# A nanobody against a phage-like protein from Enterobacterales

The surface that this nanobody covered on its target, a phage-like protein from Enterobacterales, consisted mainly of one helix and a neighbouring loop. The helix offered glutamates at one end and largely nonpolar side chains further along, while the loop presented a tryptophan and an arginine.

Target sequence: MAATAINFKHKPFDPTKKHIRINEVREMVWRSTSWIYAEMKKGNFPASVKISPCLCVWRTEDVENYLIETAKRIGSGVVEGASK

Starting nanobody: EVQLVESGGGVVQPGGSLRLSCAASGFTIRLVIMYWYRQAAGIERELIASITATGRTNYVDSVKGRFTISRDNSENTMYLQMNSLRAEDTGLYYCAKLYPRPDLDGDGGDPFKAVWGQGTLVTVSS

None of these binders was made or assayed, so all structures and binding effects are predictions. Residues are numbered sequentially along each chain, without an antibody numbering scheme.

At the outset, the binder's CDR2 loop faced target E61, E64 and N65. CDR1 and the framework followed the helix from E64 to S76, and CDR3 spanned the helix and target W30 and R31. Each step applied mutations to the working design, the best found so far, and was judged against it.

## Along the helix and its neighbouring loop

Step 1 combined R30W and P111E. Binder R30 had grazed target P15, and P111 had formed a backbone hydrogen bond with target R31. Predicted binding was about the same, and neither mutation was kept. The new tryptophan found no lasting partner, and E111 only brushed target R31. Binder F112 gained contact with that arginine, perhaps offsetting the lost bond.

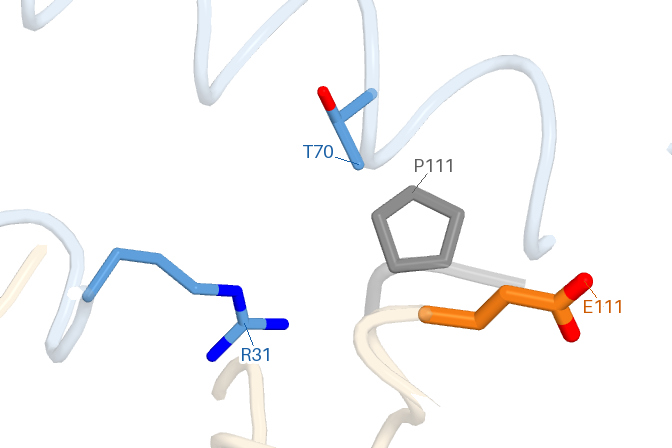
P111E beside target R31 and T70, with the old side chain in gray, the new one in orange and target residues in blue. The close-ups each come from a single predicted structure, whose polar contacts are dashed; a bond that most other predictions lack is treated as absent in the text.

Step 2 introduced I33K, T54M and F112Y. Binder I33 had rested on target E64 and L67, T54 had lightly touched P15, T16 and E64, and F112 had lain against Y66, L67, T70 and I74. The variant was predicted to bind worse and was dropped. K33 and Y112 hydrogen-bonded to the target backbone at E64 and V29, respectively, while M54 made only glancing contacts. The binder shifted, and its R56 lost contact with target E61 and its bond to N65. That disturbance may have outweighed the new bonds, though no single mutation could be blamed.

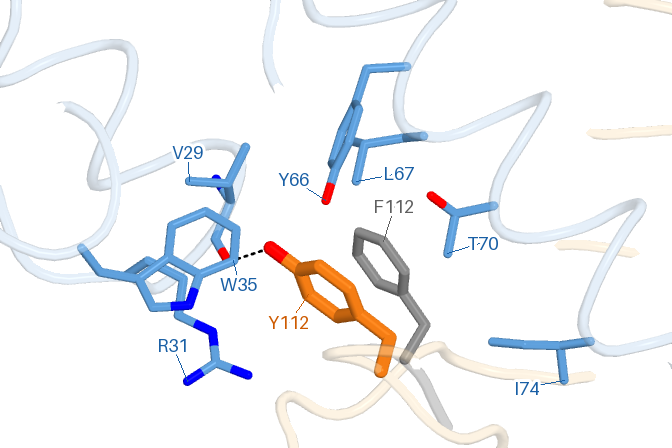
F112Y among target V29, Y66, L67, T70 and I74.

Step 3 paired Y35K with R56S. Binder Y35 had covered target I68 and A71, while R56 had touched E61, formed a salt bridge with E64 and hydrogen-bonded to N65. Predicted binding was far worse, and the pair was discarded. The variant could not be placed reliably on the target. Both a charge facing nonpolar residues and the removal of a salt bridge were plausible causes.

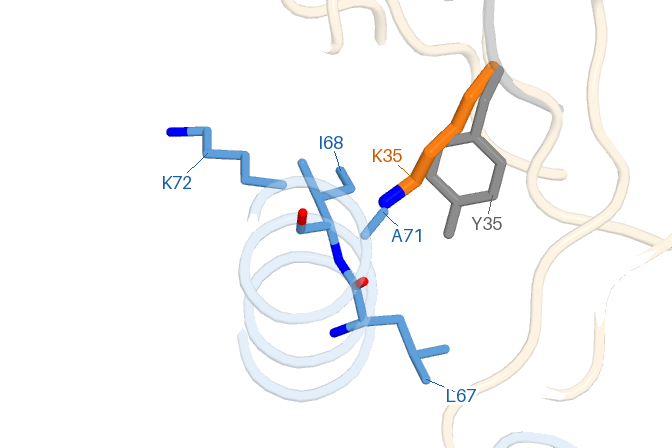
Y35K near target L67, I68, A71 and K72, with the variant laid onto the earlier design's pose.

Step 4 altered the same helix contacts with Y35E and R56S, and added P102D where proline had leaned on target W30. This variant was also predicted to bind far worse and was set aside. No dependable binding position emerged. Because steps 3 and 4 shared R56S, its effect could not be separated from that of a charge at binder position 35.

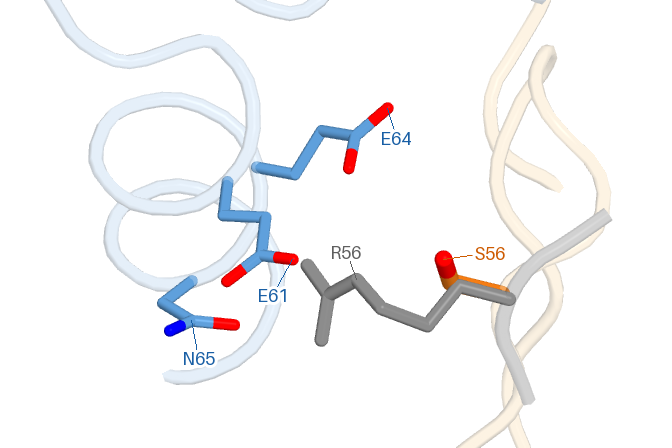
R56S near target E61, E64 and N65, with the variant laid onto the earlier design's pose.

In step 5, Y35H changed the ring over target I68 and A71, and P100N replaced a proline against target W30. Predicted binding scarcely moved, so the working design stood. H35 retained contact with A71 and N100 with W30. Binder S50 and N58 picked up target I68, although R101 lost its backbone bond to target R31. Position 35 evidently tolerated a smaller, mostly uncharged ring.

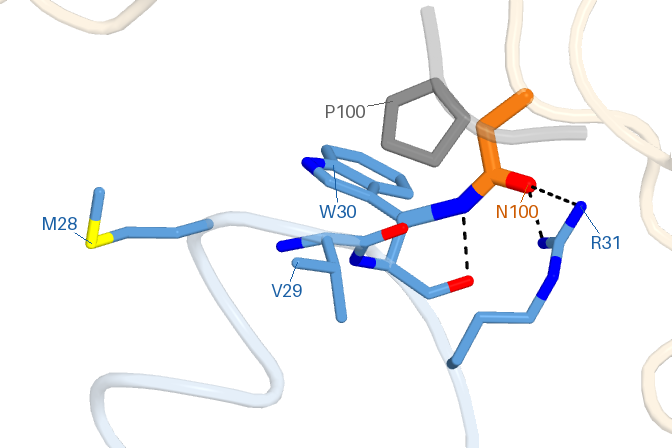
P100N beside target M28, V29, W30 and R31.

Step 6 made I33V alone, trimming a side chain that had touched target E64 and L67. The variant was predicted to bind about equally well and was not retained. V33 still met L67. Binder T52 and T54 gained hydrogen bonds to target E64, and K97 took over from P102 against target W30. The extra carbon of isoleucine appeared dispensable.

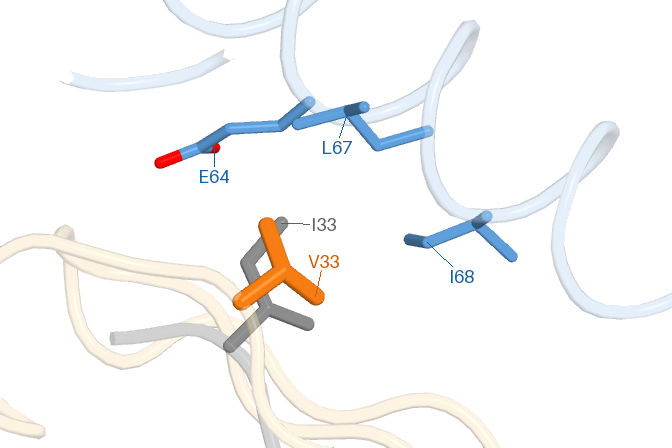
I33V facing target E64, L67 and I68.

Step 7 repeated I33V together with L31R, at a CDR1 leucine that had lacked any stable target contact. The combination was predicted to bind better and became the working design. Binder R31 formed a salt bridge with target E27, and V33 lay against E64 and L67. Binder V2 and F27 closed around target W30 as P102 left it. Since I33V alone had been neutral, the arginine was the likelier source of the gain, engaging an acidic residue that leucine could not.

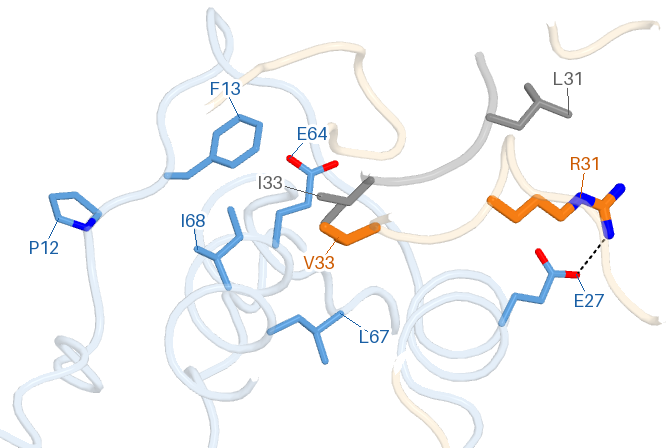
I33V and L31R with target E27, E64, L67 and I68.

## The acidic patch and the CDR3 contacts

Step 8 tested T52R, where the binder's threonine had touched and hydrogen-bonded to target E64. Binding was predicted to be worse, and threonine stayed. R52 formed a salt bridge with target E64, bonded to N65 and reached I68. However, binder R56 lost its own bonds to E64 and N65, and T54 lost a bond to E64. The new arginine seemed to compete with its neighbours for partners they already served.

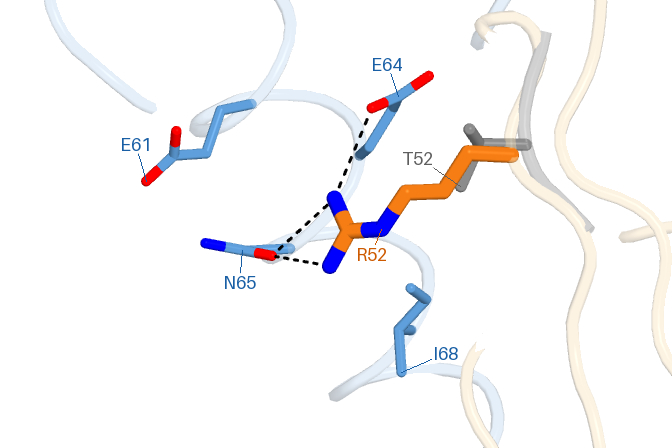
T52R among target E61, E64, N65 and I68.

Step 9 brought together N58T, G108S and F112Y. Binder N58 had skimmed target I68, G108 had no regular partner, and F112 by now sat against V29, R31, W35, Y66 and T70 of the target. The result was predicted to bind better, and all three mutations were carried forward. T58 and S108 made no new contacts. Y112 remained against target V29, Y66 and T70 and added a hydrogen bond to the V29 backbone. Its hydroxyl was a plausible explanation, although it was not isolated, and the same mutation had belonged to a poorer combination in step 2.

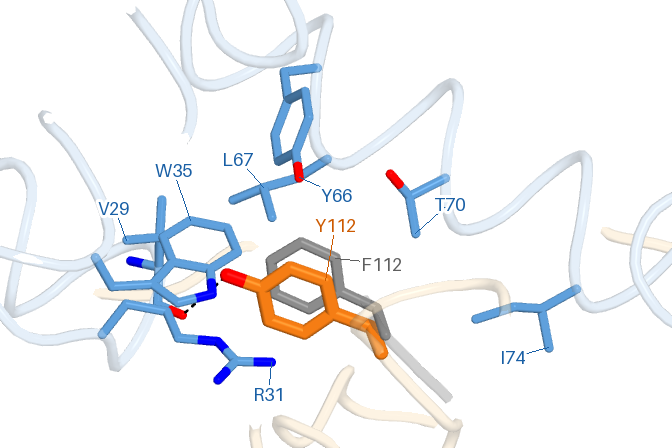
F112Y with target V29, R31, W35, Y66 and T70.

In step 10, T52Y and T54N replaced the CDR2 threonines that had hydrogen-bonded to target E64. The variant was predicted to bind far worse and was rejected. Y52 lay on target E64 and I68 without that bond, N54 hardly reached E64, and binder R56 lost its bond to N65. The glutamate apparently favored small hydroxyl donors at close range over added bulk.

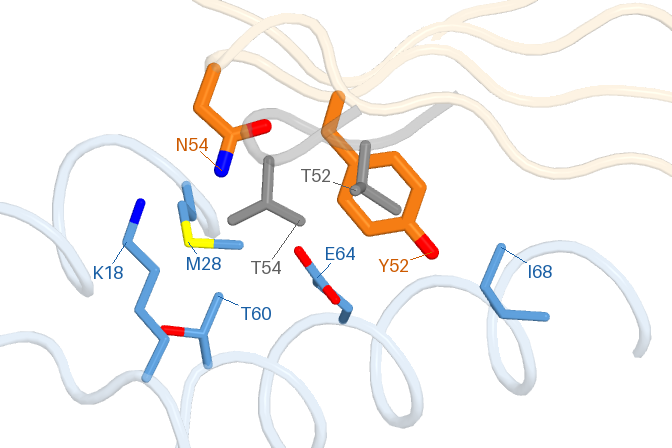
T52Y and T54N near target M28, T60, E64 and I68.

Step 11, K97S, shortened a CDR3 lysine that had lain against target W30. This single change made predicted binding far worse, so lysine remained. S97 had no persistent target contact, binder V2 left W30, and W116 left target I74. The lysine's long hydrocarbon stem probably helped to seat the tryptophan ring and support nearby packing.

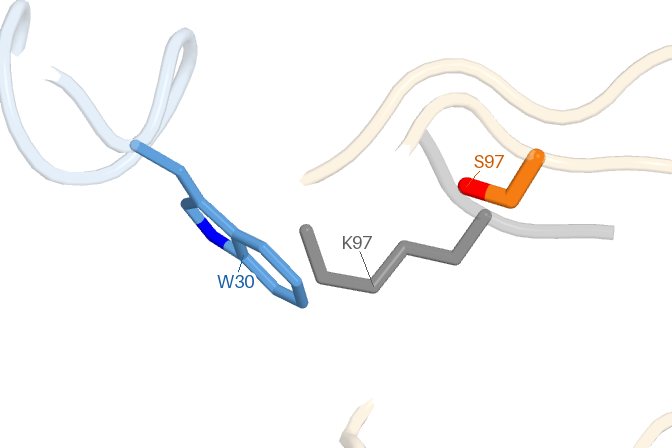
K97S beside target W30.

Step 12 combined R31L, T54S and Y112F. These binder residues had supplied, respectively, the salt bridge to target E27, a hydrogen bond to E64 and the bond to the V29 backbone. Predicted binding was worse, and the working design was unchanged. S54 still bonded to E64, but L31 only grazed target E27 and M28, and F112 packed without a hydrogen bond. The two reversions were therefore the likelier causes, in unknown proportions.

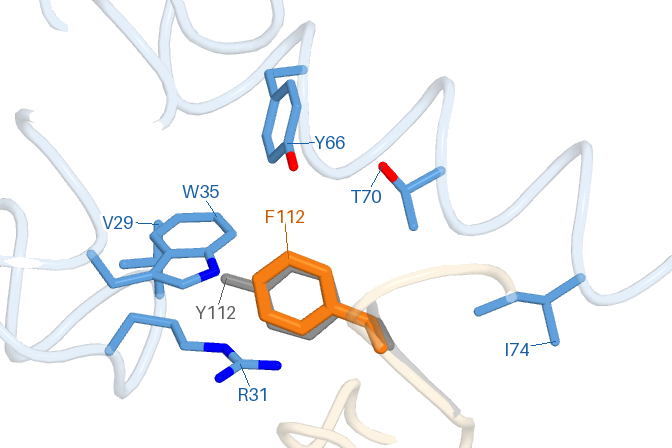
Y112F near target V29, W35, Y66 and T70, with the old binder laid onto the new pose.

## The far end of the helix and the base of CDR3

Step 13 made D107E and A114Y. Binder D107 had no settled contact, and A114 had just reached target I74. The pair was predicted to bind far worse and was abandoned. E107 remained unengaged, while Y114 pressed on target A71 and I74 and bonded to the A71 backbone. Binder Y37 and L47 lost their packing against A71, suggesting that the large ring had crowded the framework away from the helix.

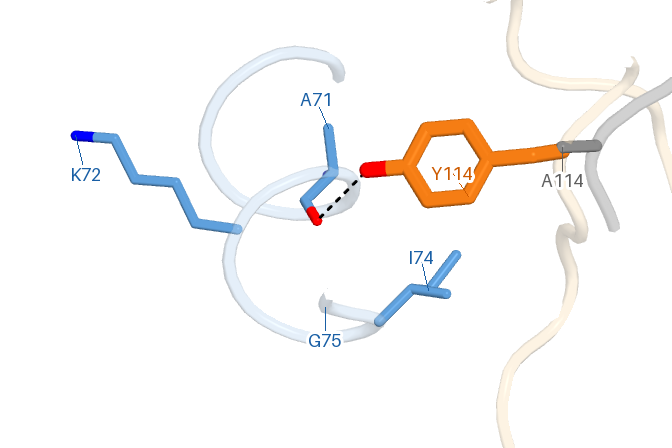
A114Y beside target A71, K72, I74 and G75.

Step 14 introduced K113Y at a lysine in marginal contact with target I74. Predicted binding was essentially unchanged, and the mutation was not adopted. The tyrosine was equally peripheral. Binder V2 and F27 lost target W30, and binder R31 lost its salt bridge to E27, so the contacts did not explain the even result.

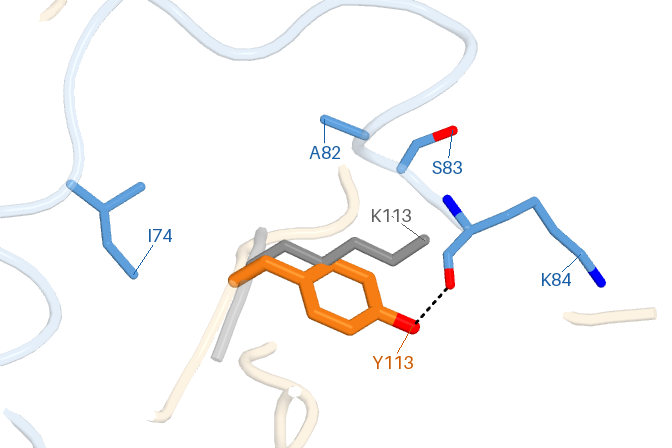
K113Y near target I74, A82, S83 and K84, with the old binder laid onto the new pose.

In step 15, Y112I removed the ring that had nestled against target V29, Y66 and T70 and bonded to the V29 backbone. The mutant was predicted to bind far worse, and tyrosine was retained. I112 reached only T70, and the binder shifted, losing its V2 and F27 contacts with target W30 and its salt bridge to E27. Since phenylalanine had also filled this site, a broad aromatic ring seemed to matter more than hydrophobicity alone.

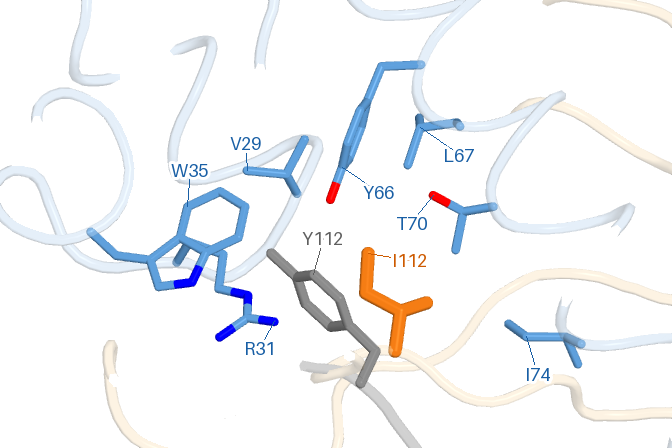
Y112I among target V29, W35, Y66, L67 and T70.

Step 16 paired L98I with P100T. Binder L98 had fitted against target L67, T70 and A71, and P100 against target W30 and R31. Far worse binding was predicted, and neither was kept. T100 preserved its contacts and bonded to the W30 backbone, but I98 touched I74 instead of the leucine's partners. Binder V33 also lost target L67, and V2 and F27 lost W30. Isoleucine's earlier branch may have fitted the helix poorly, although a cost from threonine could not be excluded.

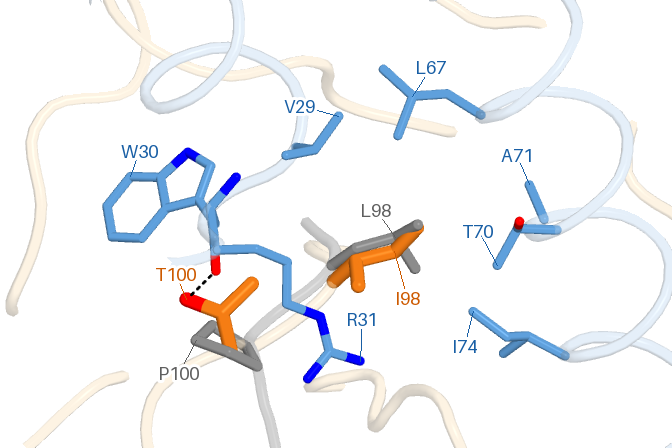
L98I and P100T with target W30, R31, L67, T70, A71 and I74.

## The margins of the interface

Step 17 enlarged two binder alanines with A53H and A114Q. A53 had lightly touched target M28 and E64, and A114 had skimmed I74. The variant was predicted to bind far worse and was discarded. H53 packed against M28, while Q114 gained nothing. The binder moved, and its L98 lost target L67 and T70. Either larger side chain might have hindered close seating.

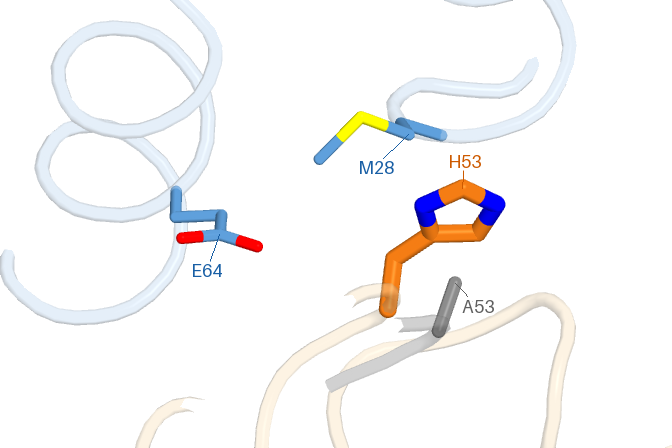
A53H beside target M28 and E64.

Step 18 combined F27D, D103N and A114K. Binder F27 had rested on target W30, D103 had brushed target R31 and W35, and A114 had bordered I74. Predicted binding was far worse, leaving the working design in place. Neither D27 nor N103 held a contact, and binder V2 lost W30. K114 touched I74 and bonded to the target A71 backbone, while binder Y37 and L47 lost their packing there. This echo of step 13 suggested crowding, probably compounded by removal of the F27 ring.

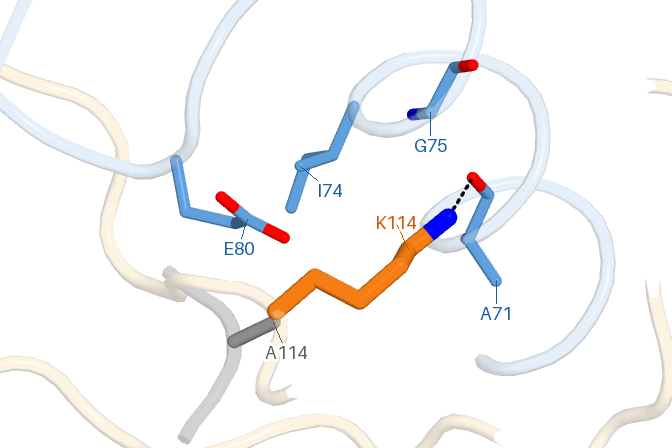
A114K near target A71, I74, G75 and E80.

Step 19 made A53P alone, at the CDR2 alanine in faint contact with target M28 and E64. The mutant was predicted to bind better and became the working design. P53 packed against both residues, and binder T54 gained packing and a backbone hydrogen bond with E64, although Y35 lost target I68. Proline, more compact than the histidine of step 17, probably filled a small gap while stiffening the loop.

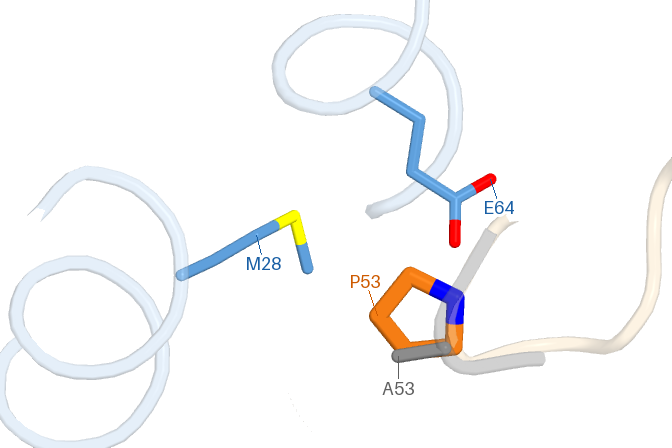
A53P beside target M28 and E64.

## The interface as a whole

The design from step 19 was the best overall. It carried L31R, I33V, A53P, N58T, G108S and F112Y, and was predicted to bind far better than the starting nanobody.

Final sequence: EVQLVESGGGVVQPGGSLRLSCAASGFTIRRVVMYWYRQAAGIERELIASITPTGRTTYVDSVKGRFTISRDNSENTMYLQMNSLRAEDTGLYYCAKLYPRPDLDGDSGDPYKAVWGQGTLVTVSS

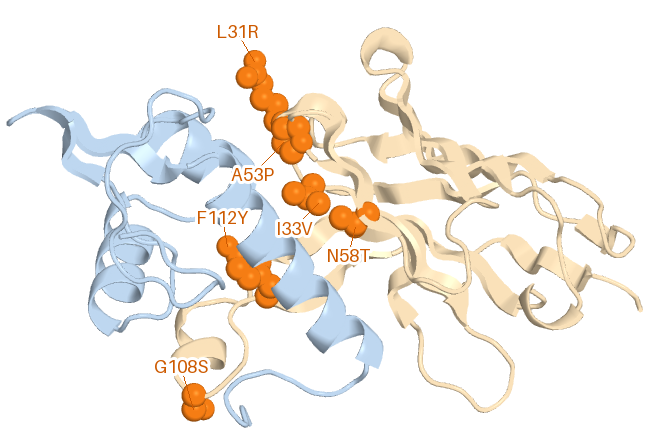
The final complex, with the target in pale blue, the binder in pale orange and side chains that differ from the start as orange spheres.

At the acidic patch around target E64 and N65, the predictions favored small hydroxyl side chains at binder positions 52 and 54, a compact proline at 53 and an arginine at 56. Another arginine, at binder position 31, suited target E27. The nonpolar face of the helix was best matched by binder V33, L98 and a ring at 35, supported by framework Y37 and L47. Target W30 was enclosed by binder V2, F27, P100 and the long side chain of K97. Binder position 112 called for an aromatic ring, probably best a tyrosine able to bond to the target V29 backbone.

The predictions disfavored bulk at binder position 52, a short side chain at 97 and loss of the ring at 112. Combinations that placed a charge at 35 while removing R56, or that enlarged A114, also fared poorly. New contacts tended to help when they engaged unused target surface, and to hurt when they displaced neighbours already holding it.